# Editing a minibinder against a MarR family regulator

The target is a bacterial transcriptional regulator of the MarR family.

Target sequence: MTDFSPESSTPDPSPRADGPVASGLGGRKTGKPIGVGALAAELRVAIMRTSRRLRAEAATREISPGQYSVLAGILASPLTVGQLAAREQIQAPSMTRIVNALDVAGFVGREENPQDKRQVLVRITEPGAAALLRARSKRTAWLAKQVAALTPQERATLHEAAMILQEMSA

Starting binder: QNDDDVDDAEVSRRLAANLTWQTEKKNGVRFSPEQRAKVVATIRYYEDTTGIPELIIKEGREALDRLVAAQ

Modelled complex:
Amino acid sequence: MTDFSPESSTPDPSPRADGPVASGLGGRKTGKPIGVGALAAELRVAIMRTSRRLRAEAATREISPGQYSVLAGILASPLTVGQLAAREQIQAPSMTRIVNALDVAGFVGREENPQDKRQVLVRITEPGAAALLRARSKRTAWLAKQVAALTPQERATLHEAAMILQEMSA
Amino acid sequence: QNDDDVDDAEVSRRLAANLTWQTEKKNGVRFSPEQRAKVVATIRYYEDTTGIPELIIKEGREALDRLVAAQ
């Protein structure tokens, strides 16, 4: 058997998992600091499950991830196909195909650069901005419902946690 | 830089910048930072309350049109 608690003689399927007299420890959630190892394990599981669920909730897509990236990239200001290809680290002909598909869908337009008429700028259209917002909403819709069900204090705690996680992953 | 991971607040700021630029160009005006912050706030308000892209964009434009009228 495992070298865990000697009191585990019943066939309760505890994941091997651990540790020995620790069954009493799970009951103290306030006033006691959480160890680094335990917190790291809890965070890893929570983050991975949540990430999987967010991806599953965005199952239907109007635009591909590559198209999403182009629309987001030009949302504030237009860019050339060369600039877009460089941002995505792909060849210009491949980016041209993505831009052509967005153009056919009505999500982008092309215009001359007023500073250099040989350059063509790719600009987002209003339908393209709407498509980007829809794609973004699907990525967070499930989570937004979960957050709406929380107390204000729970939302504040998660807000602080999100800021810490973003800093840690930077 | 993976734009796929751009957070929602950054998308809202980019949308506001796009609408603001279009309105400035069309009307020959320039908005202050305070006026631009109002447009961002309007967009975020309608994102939080409706989540309807076409309405969010429409209300952002109408906020800008009101700012033009107040010039």
């Amino acid at each position: 058997m495992t070298d865990f608690s000697p009191e585990s003689s019943t066939p309760d399927p505890s994941p091997r998992a651990d540790g020995p007299v620790a069954s009493g420890l799970g009951g103290r959630k306030t006033g006691k600091p959480i160890g680094v190892g335990a917190l790291a394990a809890e965070l890893r599981v929570a983050i991975m499950r949540t990430s999987r669920r967010l991806r599953a909730e965005a199952a239907t897509r109007e635009i591909s991830p590559g198209q999403y990236s182009v629309l987001a990239g030009i949302l504030a200001s237009p860019l050339t196909v060369g600039q877009l290809a460089a941002r995505e680290q792909i060849q210009a002909p491949s980016m041209t195909r993505i831009v052509n598909a967005l153009d056919v869908a009505g999500f982008v337009g092309r215009e001359e650069n007023p500073q250099d008429k040989r350059q063509v700028l790719v600009r987002i259209t209003e339908p393209g901005a709407a498509a980007l917002l829809r794609a973004r909403s699907k990525r967070t819709a499930w989570l937004a419902k979960q957050v709406a069900a929380l107390t204000p204090q729970e939302r504040a705690t998660l807000h602080e946690a999100a800021m810490i996680l973003q800093e840690m992953s930077a | 830089q993976n734009d796929d991971d751009v957070d929602d607040a950054e998308v809202s700021r980019r949308l506001a910048a796009n609408l603001t630029w279009q309105t400035e160009k069309k009307n020959g005006v320039r908005f202050s930072p305070e006026q631009r912050a109002k447009v961002v706030a309007t967009i975020r308000y309608y994102e939080d309350t409706t989540g309807i892209p076409e309405l969010i964009i429409k209300e952002g434009r109408e906020a800008l049109d009101r700012l033009v009228a107040a010039q």

All structures and binding effects here are computed predictions, and none has been measured.

## Round 1: D3→N, D4→Y, G51→L

In the binder's loops, D3 grazes target Y68, D4 forms a salt bridge with target R139, and G51 has no steady contact. The edits are predicted to be harmless, and the starting binder remains the working design. N3 makes no lasting contact, while Y4 and L51 only brush target S69 and S137. At target R136, a hydrogen bond from binder S12 replaces the salt bridge from D8, perhaps offsetting the losses.

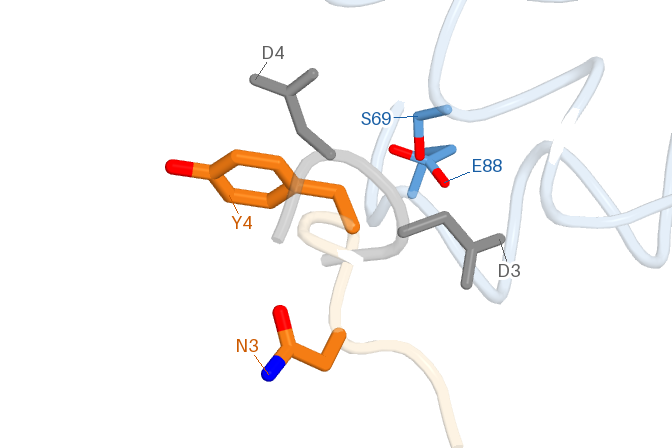
D3→N and D4→Y near target S69 and E88, with the old binder laid onto the new pose, old side chains gray, new ones orange and target residues blue. Throughout, dashed lines are the polar contacts of just the one model drawn; only those that persist from model to model count as bonds in the text.

## Round 2: D7→S, E47→D

Neither loop residue D7 nor E47 in helix 2 steadily touches the target. The variant is superior by the score and becomes the working design. D47 forms a salt bridge with target R136, a plausible source of the gain, while S7 stays free. Binder D3 also settles against target A72 and G73, and D4 pairs with target R55, although V11 slips off R136.

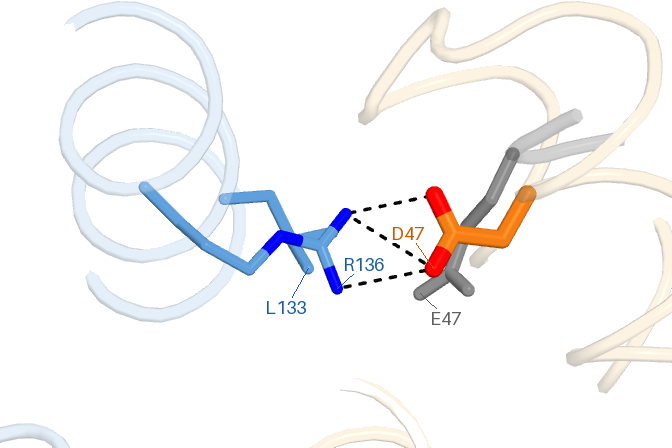
E47→D beside target L133 and R136.

## Round 3: T20→A, R44→Q, L64→A

These binder residues, one in each helix, have no stable target contacts. Replacing them is predicted to be helpful, and all three edits are kept. The new side chains also stay off the target, but binder I56 now rests on target L133. Any effect is probably indirect.

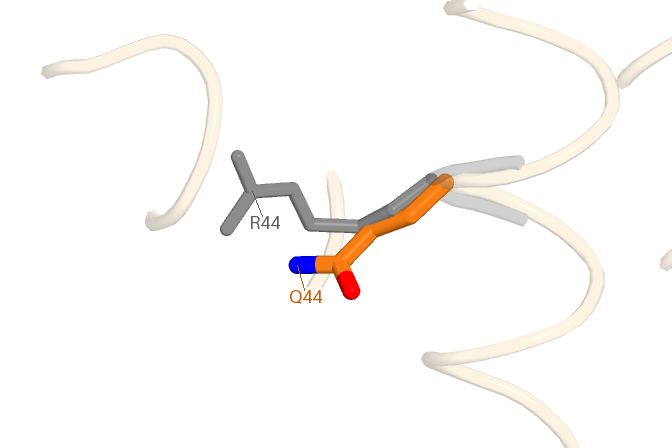
R44→Q, with no target residue close enough to draw.

## Round 4: D8→I, L15→S, P53→T

In helix 1, D8 forms a salt bridge with target R136 and L15 lies against target L75. P53 in helix 3 nestles against target A130, L133 and R134. The set is predicted to be very harmful and is dropped. No reliable pose emerges, possibly because a charge pair and two nonpolar contacts are disturbed at once.

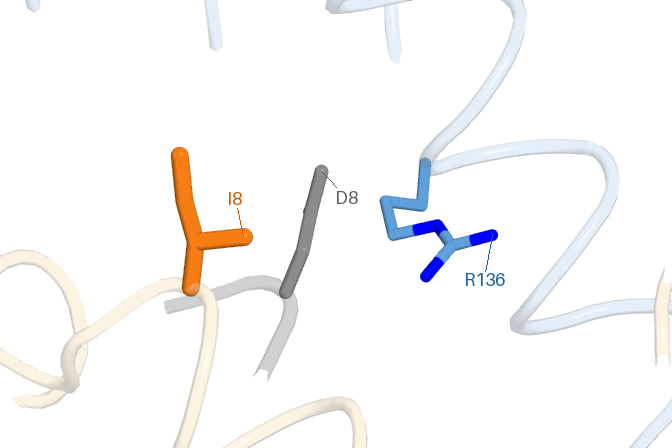
D8→I by target R136, with the variant laid onto the earlier pose.

## Round 5: N18→Y, G51→L

N18 in helix 1 hydrogen-bonds to the backbone of target L75, while G51 is free. By the score this pair is inferior, so the working design stands. Y18 reaches target L75, I124 and A129 and bonds to the E126 backbone, and L51 skims S137. Despite some other new contacts, the binder loses D8's salt bridge and part of the packing by P53 and I57. The bulky ring may nudge helix 3 aside.

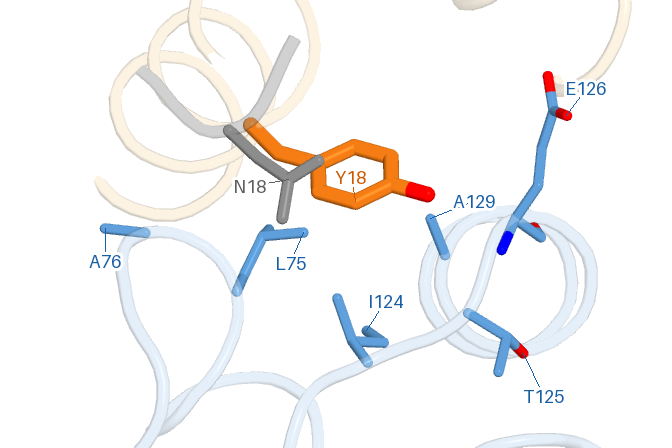
N18→Y among target L75, A76, I124, T125, E126 and A129.

## Round 6: R14→Y, I57→H

R14 in helix 1 hydrogen-bonds to the target A72 backbone and leans on L75 and A76, despite the like charge of target R87 nearby. I57 in helix 3 covers target E126, A129, A130 and L133. The variant is far inferior by the score and is discarded. Its placement is uncertain. Tyrosine may not reproduce the backbone bond, and polar histidine may suit I57's largely nonpolar site poorly.

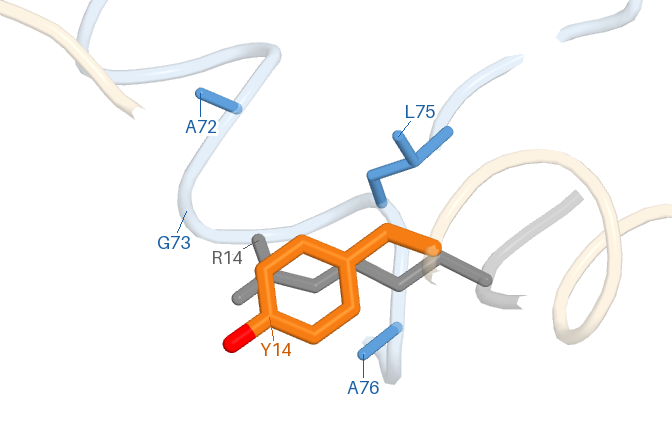
R14→Y near target A72, G73, L75 and A76.

## Round 7: N2→D, W21→R, I57→V

Loop residue N2 is free, W21 in helix 1 lies on target R123, and I57 spans its patch from target E126 to L133. The predicted effect is harmful, and none is kept. D2 remains free, R21 turns to target A76 and S77, and the shorter V57 misses L133. Binder R14 also loses its backbone bond. Thinner packing and that lost bond could both contribute.

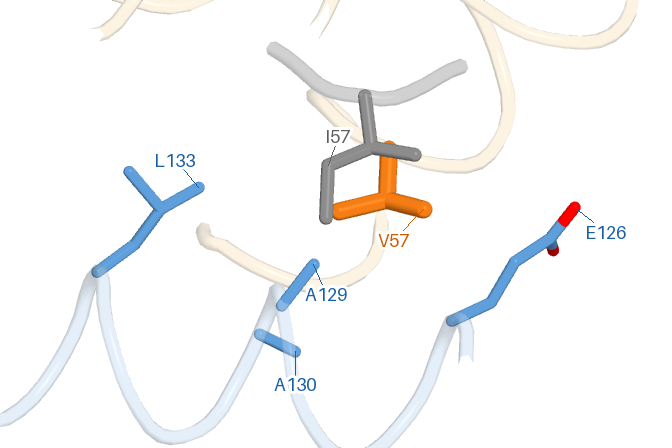
I57→V facing target E126, A129, A130 and L133.

## Round 8: D8→Y, R14→I

Binder D8 pairs with target R136, and R14 bonds to the target A72 backbone. The score rates the variant far inferior, leaving the working design unchanged. Y8 retains packing on R136 and makes a backbone hydrogen bond there, but no salt bridge. I14 touches target L75 and A76 without bonding to A72. Packing apparently cannot replace these polar interactions.

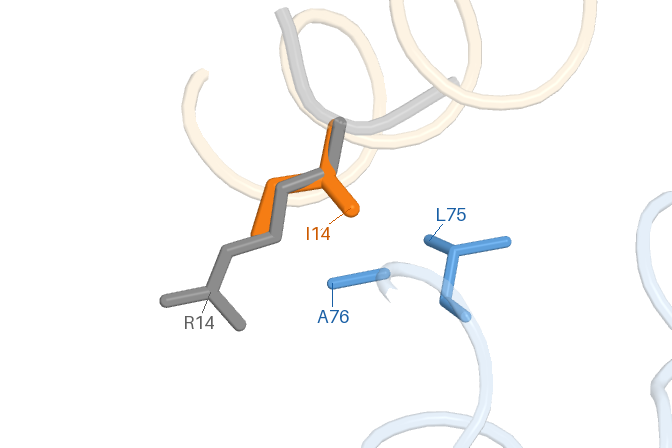
R14→I by target L75 and A76, with the old binder laid onto the new pose.

## Round 9: P53→L, E54→R, I56→L

In helix 3, P53 sits against target A130, L133 and R134, E54 forms a salt bridge with R134, and I56 touches L133. These edits are predicted to be strongly harmful and are set aside. The model finds no convincing pose. R54 would bring positive charge toward target R134, and losing proline may reshape the helix's start.

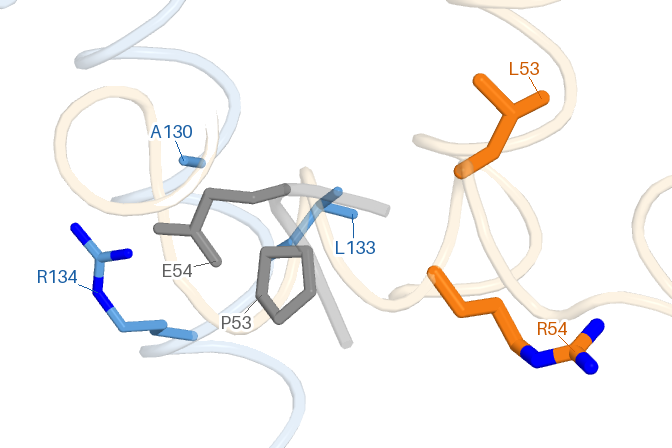
P53→L and E54→R near target A130, L133 and R134, with the variant laid onto the earlier pose.

## Round 10: L15→Q, K25→M, P53→V

Binder L15 contacts target L75, K25 in helix 1 is free, and P53 fits against target A130, L133 and R134. Far inferior by the score, the variant is not retained. Again the pose is unresolved. As in round 4, position 15 turns polar while P53 is replaced, so their effects cannot be separated.

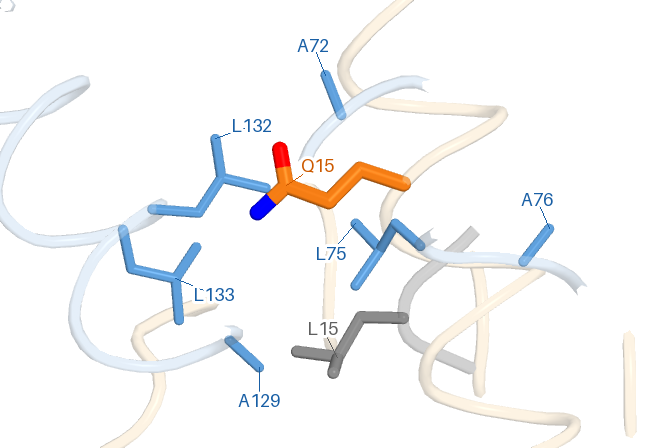
L15→Q among target A72, L75, A76, A129, L132 and L133, with the variant laid onto the earlier pose.

## Round 11: R14→Y, K25→E, D47→E

Binder R14 bonds to target A72, K25 has no partner, and D47 pairs with target R136. The prediction is a large harmful effect, and the working design stays. E47 preserves the salt bridge and E25 remains free. Y14 still lies on target L75 and A76 but lacks the A72 bond, making it the likeliest cause.

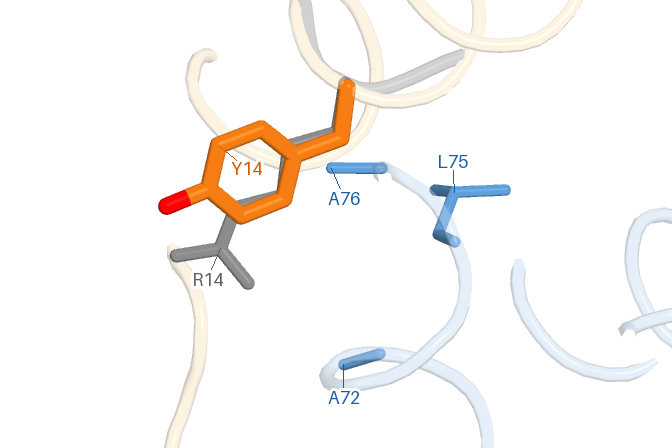
R14→Y by target A72, L75 and A76, with the old binder laid onto the new pose.

## Round 12: R14→Y, I56→L, R61→F

Alongside R14's bond to target A72, binder I56 touches target L133 and R61 in helix 3 forms a salt bridge with target E126. This combination comes out far inferior by the score and is dropped. All three replacements pack against the target, yet both the backbone bond and the salt bridge vanish, which probably explains the fall.

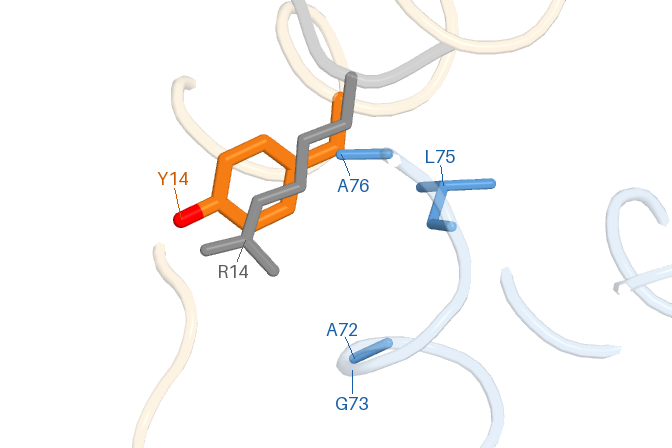
R14→Y beside target A72, G73, L75 and A76.

## Round 13: D4→A, P53→E, I56→M

Binder D4 pairs with target R55, touches Y68 and makes a backbone hydrogen bond with R139. P53 and I56 share target L133. The edits are predicted to be very harmful, so none carries forward. A4 keeps only the backbone bond. E53 gains a hydrogen bond to target S137 but leaves A130, while M56 holds L133. A loosened loop and a poorer fit at position 53 are both plausible causes.

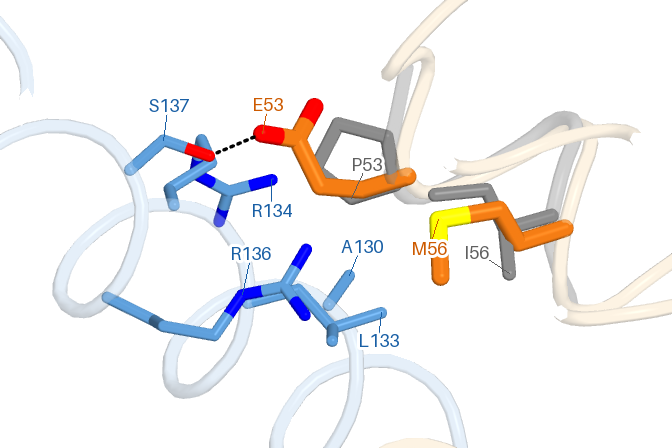
P53→E and I56→M near target A130, L133, R134, R136 and S137.

## Round 14: N2→Q, E54→R, R61→P

Binder N2 is free, while E54 and R61 form salt bridges with target R134 and E126. The result is inferior by the score and is passed over. Both bridges disappear, P53 loses target A130 and L133, and D47 releases R136. Charge reversal and a proline within the helix may unseat helix 3, outweighing new bonds from binder Q2, D5 and V6.

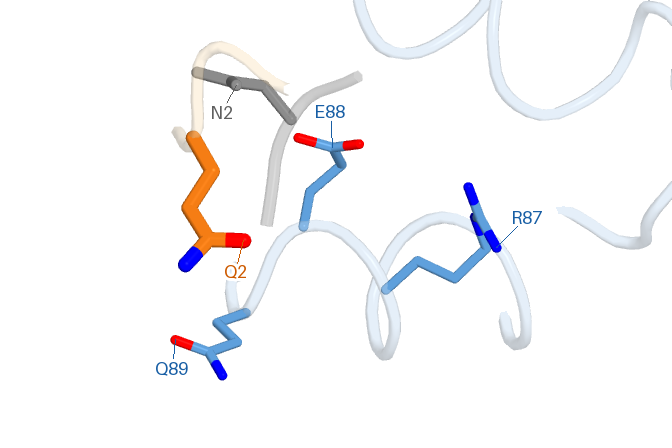
N2→Q near target R87, E88 and Q89, with the old binder laid onto the new pose.

## Round 15: D4→Y, S12→F, I56→Q

Binder D4 contacts target R55, Y68 and R139, S12 in helix 1 has no steady partner, and I56 touches target L133. Together the edits are predicted to be helpful, and they enter the working design. Y4 gives up the salt bridge but packs against target P65, Y68 and R139, with backbone hydrogen bonds to S69 and R139. F12 lies on target R136, and Q56 keeps L133. Added aromatic packing may explain the gain, though Y4 barely engaged in round 1, so context seems to matter.

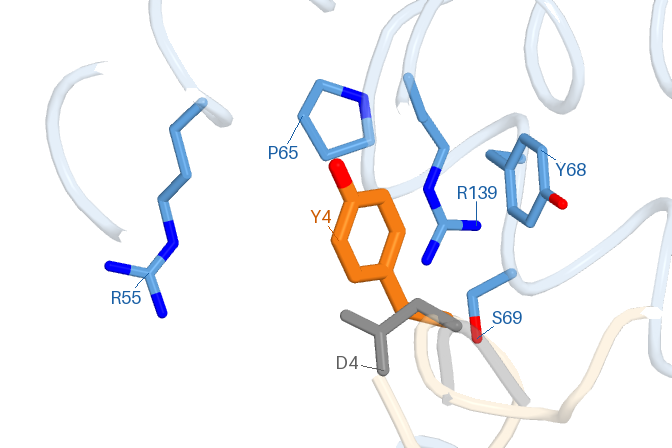
D4→Y among target R55, P65, Y68, S69 and R139.

## The resulting design

The best design overall comes from round 15 and also carries the edits of rounds 2 and 3. It is far superior to the start by the score, with a confidently predicted interface.

Final binder: QNDYDVSDAEVFRRLAANLAWQTEKKNGVRFSPEQRAKVVATIQYYDDTTGIPELQIKEGREAADRLVAAQ

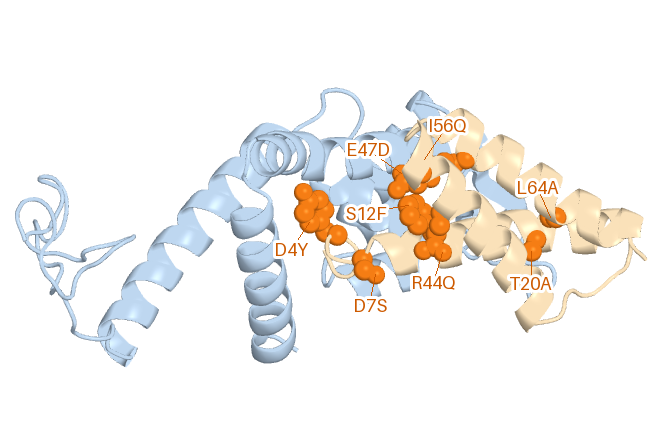
The final complex, with the target pale blue, the binder pale orange and side chains that differ from the start as orange spheres.

## What the predictions favor

Because edits came in groups, each position's role is inferred. The predictions favor acidic binder residues facing target arginines, with D8 and D47 at R136 and E54 at R134, plus basic R61 facing target E126. Around target L75, they favor nonpolar L15 and backbone hydrogen bonds from R14 and N18. Compact P53 and branched I57 suit the target's A130 and L133 surface, while position 56 tolerates polar glutamine. Aromatic Y4, F12 and W21 can lie against target R139, R136 and R123.

The predictions argue most strongly against replacing R14 or P53, since every such variant fares far worse. They also disfavor polar residues at binder position 15, positive charge at 54, and trading the polar bonds of D8, N18 or R61 for bulk.